The surface this binder covers has two parts: a spread of strands rich in aromatic and aliphatic side chains, and a leucine-rich helical stretch. Both belong to a biotin/lipoyl attachment domain-containing protein from Sphingobacteriaceae. All structures and outcomes here are computed, and none has been confirmed by experiment.

Target: MYKIKVNGKFDYELENKSGKVTLNGGDIAADMVKFDNNNYHVLLRYQSYQVEVVDFDQTNKTASIKVNGNVYRLEAKDQFDALLEQLGLNNLNSNKISDIKAPMPGLVLKVLVAEGDEVKKGESLFVLEAMKMENIIKAPADAVVKTIKIKPADKVEKGQLLILFK

Starting binder: SNFAMVFMALAGGGEPFEVAEEPSEQRRMLITLLRKLLAVLNDEDPSEEEYEEVEELIEELSGDEDDEELLRAVRKKLREKRQ

Initially, the binder's first helix lies on the strands, while its second and fourth meet the helical stretch and the loop beyond. Each round makes replacements in the parent, the best binder so far, and only a predicted improvement is carried forward.

Q: Binder Phe17 nestles among target Phe56, Lys61, Ala63, Leu74 and Ala76, while Leu37 touches target Leu87. Would skipping leucine in place of Phe17 and tryptophan in place of Leu37 mean missing a better binder?

A: No, predicted binding declines. The variant cannot be placed reliably, so its contacts offer no explanation.

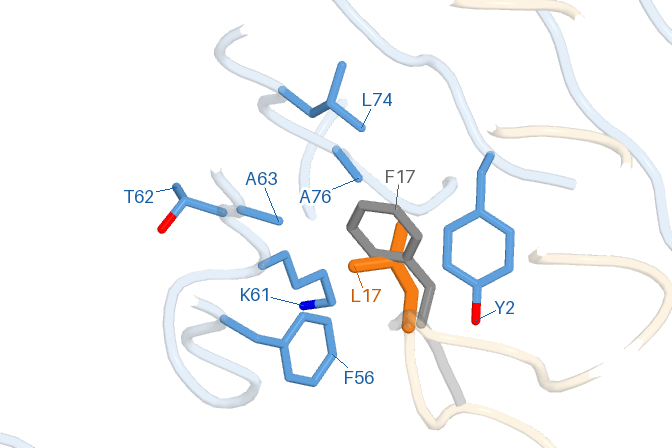
Leucine (orange) in place of binder Phe17 (gray), with target residues including Phe56, Lys61 and Leu74 in blue. The close-ups each come from a single predicted structure, whose polar contacts are dashed; the text goes by what most predictions agree on, which may be fewer bonds.

Q: Binder Val6 only grazes target Val67. With alanine in place of Val6 and, again, leucine in place of the well-packed Phe17, would binding stay the same?

A: Yes, it is predicted to stay about level. The binder shifts, Ala6 brushes target Leu14 and Leu23, and Leu17 has no consistent partner. The new placement may offset the lost ring.

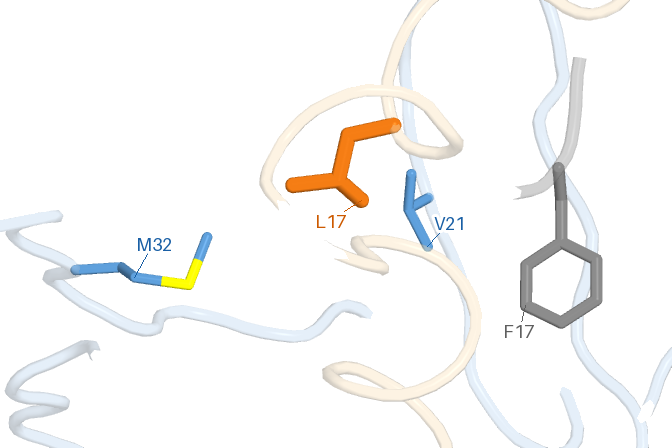
Leucine in place of binder Phe17, with the parent overlaid on the new pose and target Val21 and Met32 shown.

Q: Binder Leu41 skims target Leu87, while Lys77 hydrogen-bonds to that residue's backbone and rests on target Leu89. Is binding lost with phenylalanine in place of Leu41 and tryptophan in place of Lys77?

A: Yes, modelled binding weakens. Two bulky rings might crowd this patch, but no dependable pose emerges to show it.

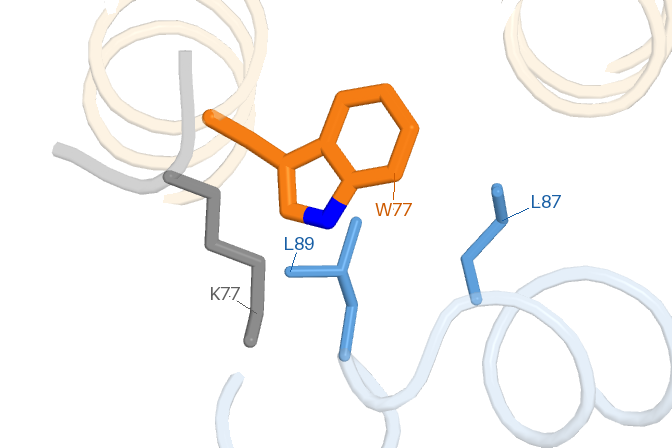
Tryptophan in place of binder Lys77, with target Leu87 and Leu89.

Q: Binder Phe17, Leu30 and Leu41 meet the target's Phe56 patch, Phe80 and, faintly, Leu87. Would we miss a gain by omitting glutamine in place of Phe17, asparagine in place of Leu30 and valine in place of Leu41?

A: No, predicted binding is about the same. In a shifted pose, Gln17 grazes target Asn16. Asn30 and Val41 keep their predecessors' partners, which may explain the tolerance.

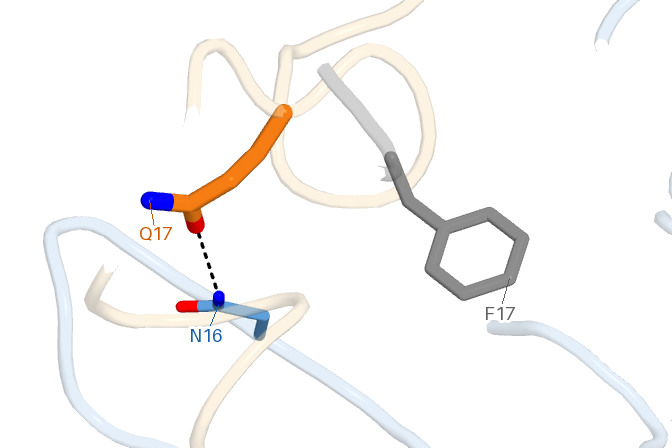
Glutamine in place of binder Phe17 near target Asn16, with the parent overlaid on the new pose.

Q: Binder Leu70 lightly touches target Phe80, Leu84, Leu89 and Leu92, and Phe17 still occupies its patch. Would binding hold with tryptophan in place of Leu70 and leucine in place of Phe17?

A: No, it is expected to fall, and the pose is uncertain. Leu17 is tolerated alongside Ala6, so suspicion leans toward the tryptophan.

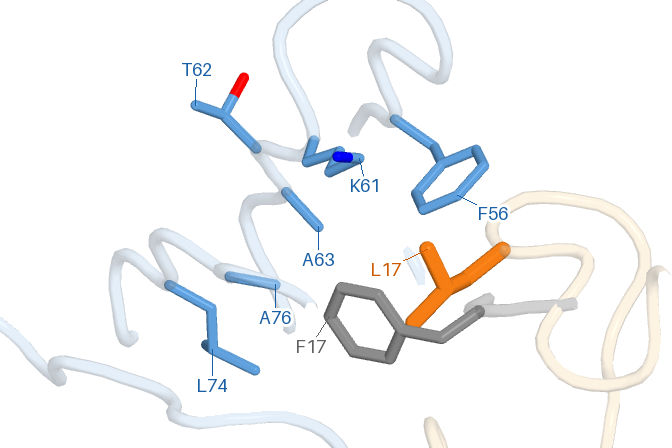
Leucine in place of binder Phe17, with target Phe56, Ala63 and Leu74.

Q: Binder Ala4 and Gly12 lack steady partners, while Pro16 leans on target Phe56. Does binding suffer with proline in place of Ala4, alanine in place of Gly12 and leucine in place of Pro16?

A: No, predicted binding improves, and this becomes the parent. The binder shifts, bringing Pro4 against target Tyr49, Ala12 against target Ile65, and Leu16 against target Val53 and Phe56. Added nonpolar contact probably helps, and alanine and leucine suit a helix better than glycine and proline, but no single replacement can claim the credit.

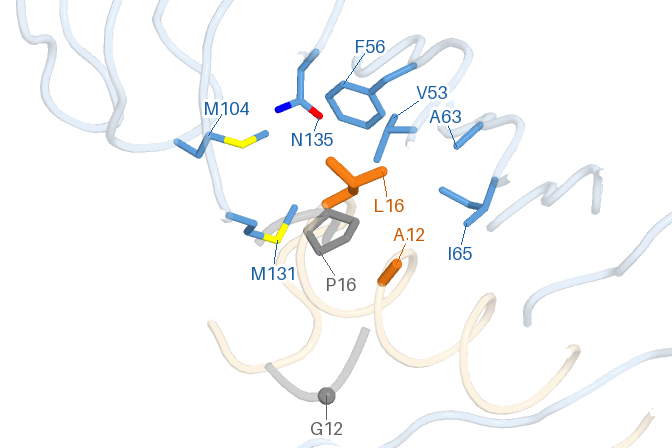
Leucine in place of binder Pro16 and alanine in place of Gly12, with target Val53, Phe56 and Ile65.

Q: Binder Leu10 now touches target Ile4, Tyr12 and Leu23, and Phe17 supplements its patch with a backbone hydrogen bond to target Tyr2. Would passing over proline in place of Leu10 and isoleucine in place of Phe17 forfeit a gain?

A: No, computed binding drops. The pose moves, with Pro10 on target Ile28 and Ile17 on target Asn16. A mid-helix proline may distort the binding face.

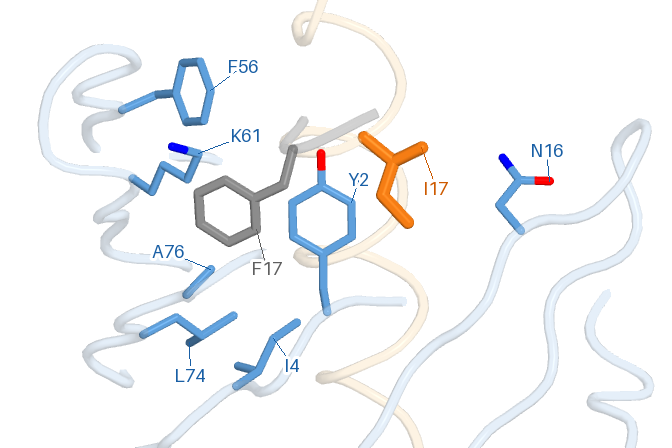
Isoleucine in place of binder Phe17, with target Tyr2, Asn16 and Phe56.

Q: Binder Val19 sits against target Tyr2, Leu14 and Val21, and Leu37 against target Leu87. Would binding be unchanged with methionine in place of Val19 and valine in place of Leu37?

A: No, it is predicted to decrease. Met19 finds no lasting contact and Val37 scarcely reaches target Leu87, suggesting that shape matters as well as greasiness.

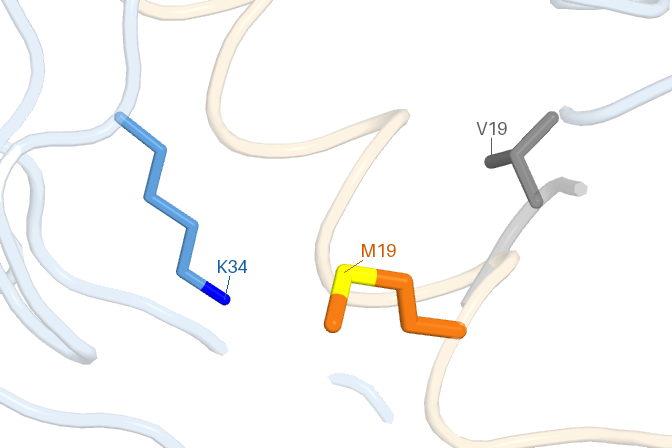
Methionine in place of binder Val19, with the parent overlaid on the new pose and target Lys34 shown.

Q: Binder Phe3, in a loop, brushes target Tyr12 and Leu23, while Ala73 in the fourth helix meets target Leu92. Is binding lost with asparagine in place of Phe3 and valine in place of Ala73?

A: No, the prediction is a gain, and both join the parent. Asn3 grazes target Tyr72, and Val73 settles on target Leu89. Shedding an underused ring could help, as could enlarging a side chain beside the target's leucines.

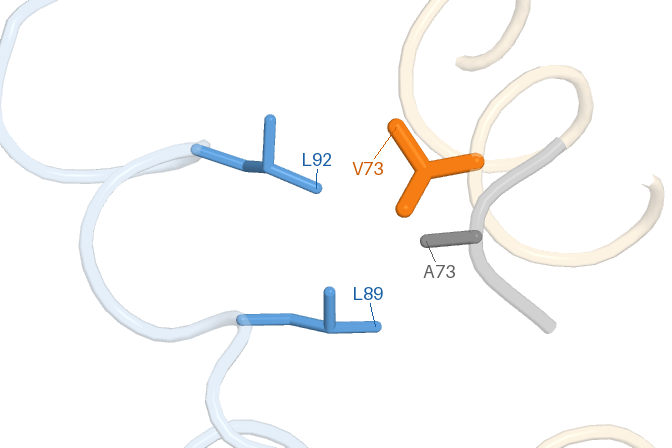
Valine in place of binder Ala73, with target Leu89 and Leu92.

Q: Binder Met5 contacts target Tyr49, Val67, Asn68 and Tyr72, and Val19 still meets target Tyr2, Leu14 and Val21. Would leaving out serine in place of Met5 and lysine in place of Val19 cost us a better binder?

A: No, modelled binding declines. Ser5 retains only target Val67 and Tyr72, and Lys19 lands near target Lys34. Lost packing and repulsion between positive charges are both plausible causes.

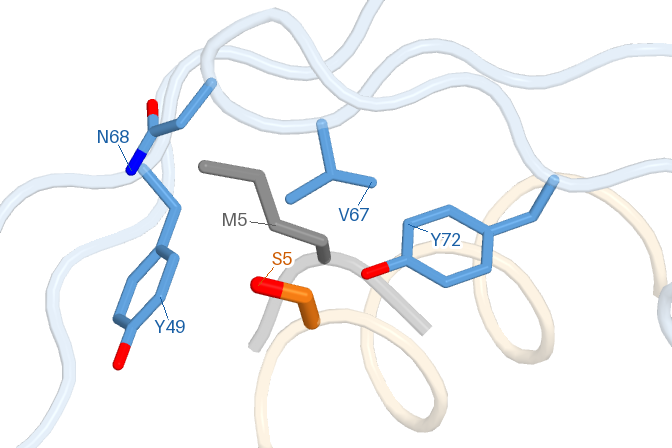
Serine in place of binder Met5, with target Tyr49, Val67, Asn68 and Tyr72.

Q: Binder Met8 lies on target Tyr49 and Val67, and Lys77 on target Leu89. Would binding stay level with alanine in place of Met8 and methionine in place of Lys77?

A: No, it is predicted to rise, making this the parent. Ala8 tucks against target Ile65, Tyr72 and Leu74, and Met77 keeps target Leu89. Several first-helix residues change partners, so alanine may let that helix seat differently, while uncharged methionine plausibly suits its leucine neighbour.

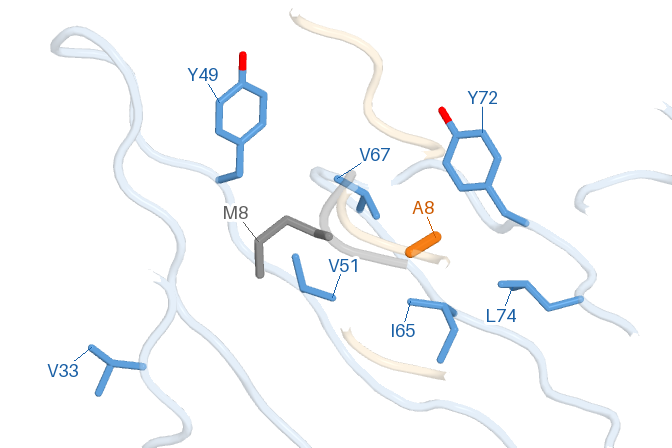
Alanine in place of binder Met8, with target Tyr49, Ile65, Val67, Tyr72 and Leu74.

Q: Binder Met5 now touches target Val6, Phe10, Tyr12 and Tyr72; Phe7 touches target Val42, Leu44 and Tyr49; and Val19 touches target Phe56 and Gln58. Would we miss an improvement without phenylalanine in place of Met5, valine in place of Phe7 and isoleucine in place of Val19?

A: No, expected binding is about equal. All three keep those partners, and Val7 adds target Val67. These sites seem to accept several hydrophobic shapes.

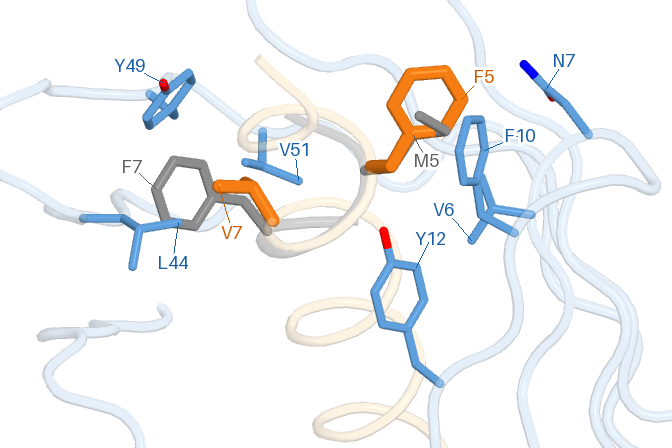
Phenylalanine in place of binder Met5 and valine in place of Phe7, with target Phe10, Tyr12, Leu44 and Tyr49.

Q: Binder Ser1 has no regular partner, Leu38 meets target Gln86 and Leu87, and Met77 meets target Leu89. Would binding hold with alanine in place of Ser1, methionine in place of Leu38 and glutamate in place of Met77?

A: No, predicted binding falls sharply. Ala1 makes a backbone hydrogen bond to target Tyr12 and Met38 preserves the old contacts, but Glu77 disengages. Putting a carboxylate beside a leucine-rich patch is the likeliest problem.

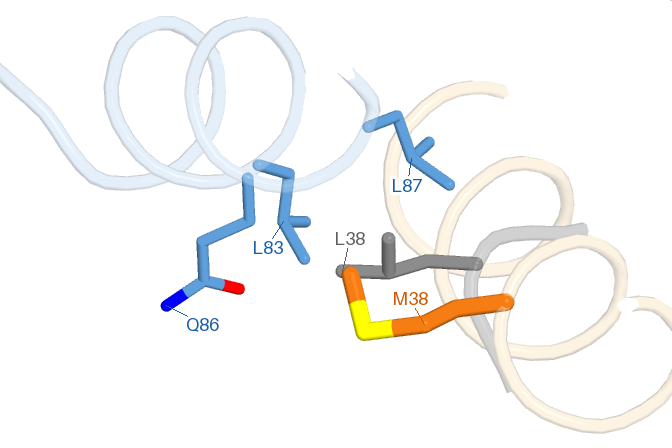
Methionine in place of binder Leu38 near target Leu83, Gln86 and Leu87, with the parent overlaid on the new pose.

Q: Binder Glu15 forms a salt bridge with target Lys34, hydrogen-bonds to target Tyr40 and lies against target Val53 and Phe56; Arg27 rests on target Phe80. Is binding lost with phenylalanine in place of Glu15 and valine in place of Arg27?

A: Yes, the computed loss is large. The pose shifts, Phe15 keeps only the packing, and Val27 loses touch. A phenyl ring cannot supply glutamate's polar bonds, which probably contributes.

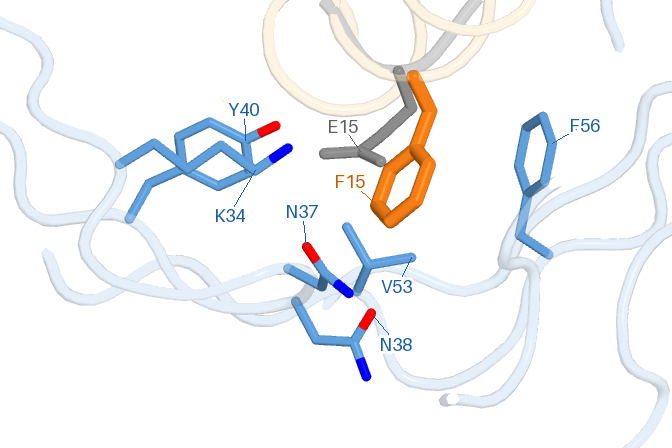
Phenylalanine in place of binder Glu15, with target Lys34, Tyr40, Val53 and Phe56.

Q: Binder Ala8 faces target Ile65, Tyr72 and Leu74, and Leu10 faces target Ile28 and Met32. Would skipping methionine in place of Ala8 and isoleucine in place of Leu10 sacrifice a gain?

A: No, predicted binding is far weaker. Met8 moves to target Val42, Leu44, Tyr49 and Val67, and Ile10 to target Val6, Tyr12, Leu14 and Leu23. Methionine may not fit alanine's niche, forcing a poorer seating.

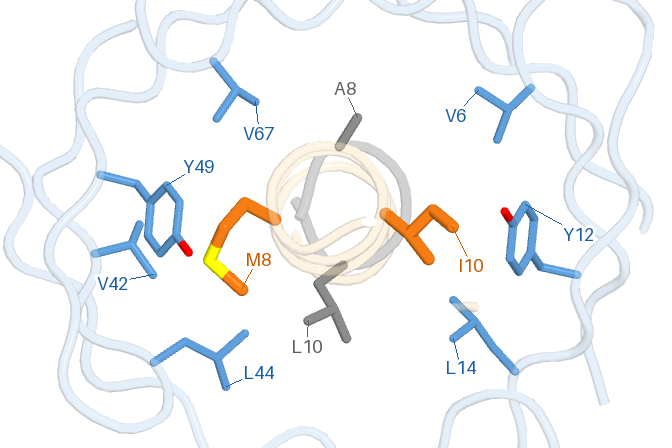
Isoleucine in place of binder Leu10 and methionine in place of Ala8, with target Tyr12, Leu14, Leu44 and Tyr49.

Q: Binder Ala8 has that same niche, and Glu18 forms a salt bridge with target Lys34. Would binding remain the same with valine in place of Ala8 and isoleucine in place of Glu18?

A: No, modelled binding plunges. In a different pose, Val8 meets target Leu14, and Ile18 skims target Leu14 and Met32. Crowding and the missing charge pair could both matter.

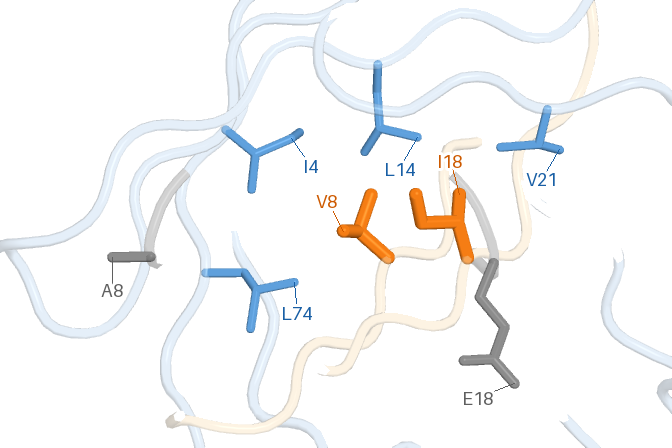
Valine in place of binder Ala8 and isoleucine in place of Glu18, with the parent overlaid on the new pose and target Ile4, Leu14, Val21 and Leu74 shown.

Q: Binder Ala9 touches target Tyr12, Leu10 touches target Ile28 and Met32, and Val19 touches target Phe56 and Gln58. Does binding suffer with isoleucine in place of Ala9, alanine in place of Leu10 and proline in place of Val19?

A: Yes, it is predicted to suffer badly. Ile9 spreads across target Ile4, Val6, Tyr12, Leu14 and Leu23, but Ala10 hardly reaches its partners and Pro19 has no steady one. Lost packing and helix strain may outweigh the added contact.

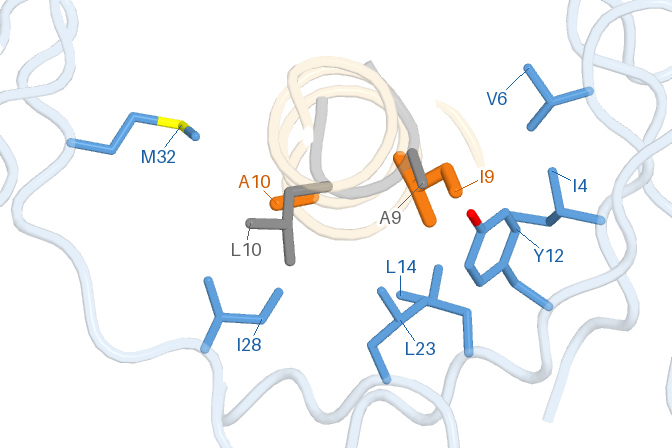
Isoleucine in place of binder Ala9 and alanine in place of Leu10, with target Tyr12, Leu14, Ile28 and Met32.

The best design is the parent formed by alanine in place of Met8 and methionine in place of Lys77. It also carries Asn3, Pro4, Ala12, Leu16 and Val73, and is predicted to bind far better than the start, with a confidently modelled interface.

Final binder: SNNPMVFAALAAGGELFEVAEEPSEQRRMLITLLRKLLAVLNDEDPSEEEYEEVEELIEELSGDEDDEELLRVVRKMLREKRQ

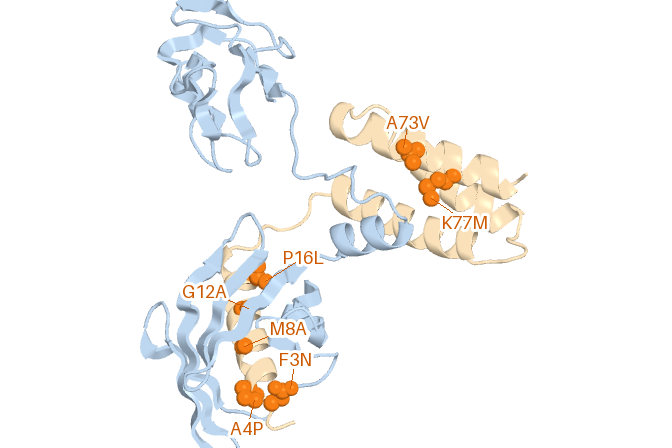
The final complex, with the target pale blue, the binder pale orange and side chains that differ from the start as orange spheres.

The predictions favor a largely hydrophobic first helix across the target's strands, though every lesson comes from combined replacements. Binder positions 5, 7, 10, 16 and 19 suit substantial nonpolar side chains, with some freedom of shape at 5, 7 and 19. Alanine suits positions 8 and 12, close against target Leu74. Binder Phe17 packs broadly, although early variants sometimes manage without it. Glutamates at 15 and 18 complement target Lys34.

On the target's stretch from Phe80 to Leu92, the favored design lays binder Ile31, Val73, Met77 and leucines 30, 34, 37, 38 and 70. The predictions argue against bulk at binder position 8, proline at 10 or 19, methionine or lysine at 19, glutamate at 77, tryptophan facing the target's leucines, and giving up either salt bridge to target Lys34.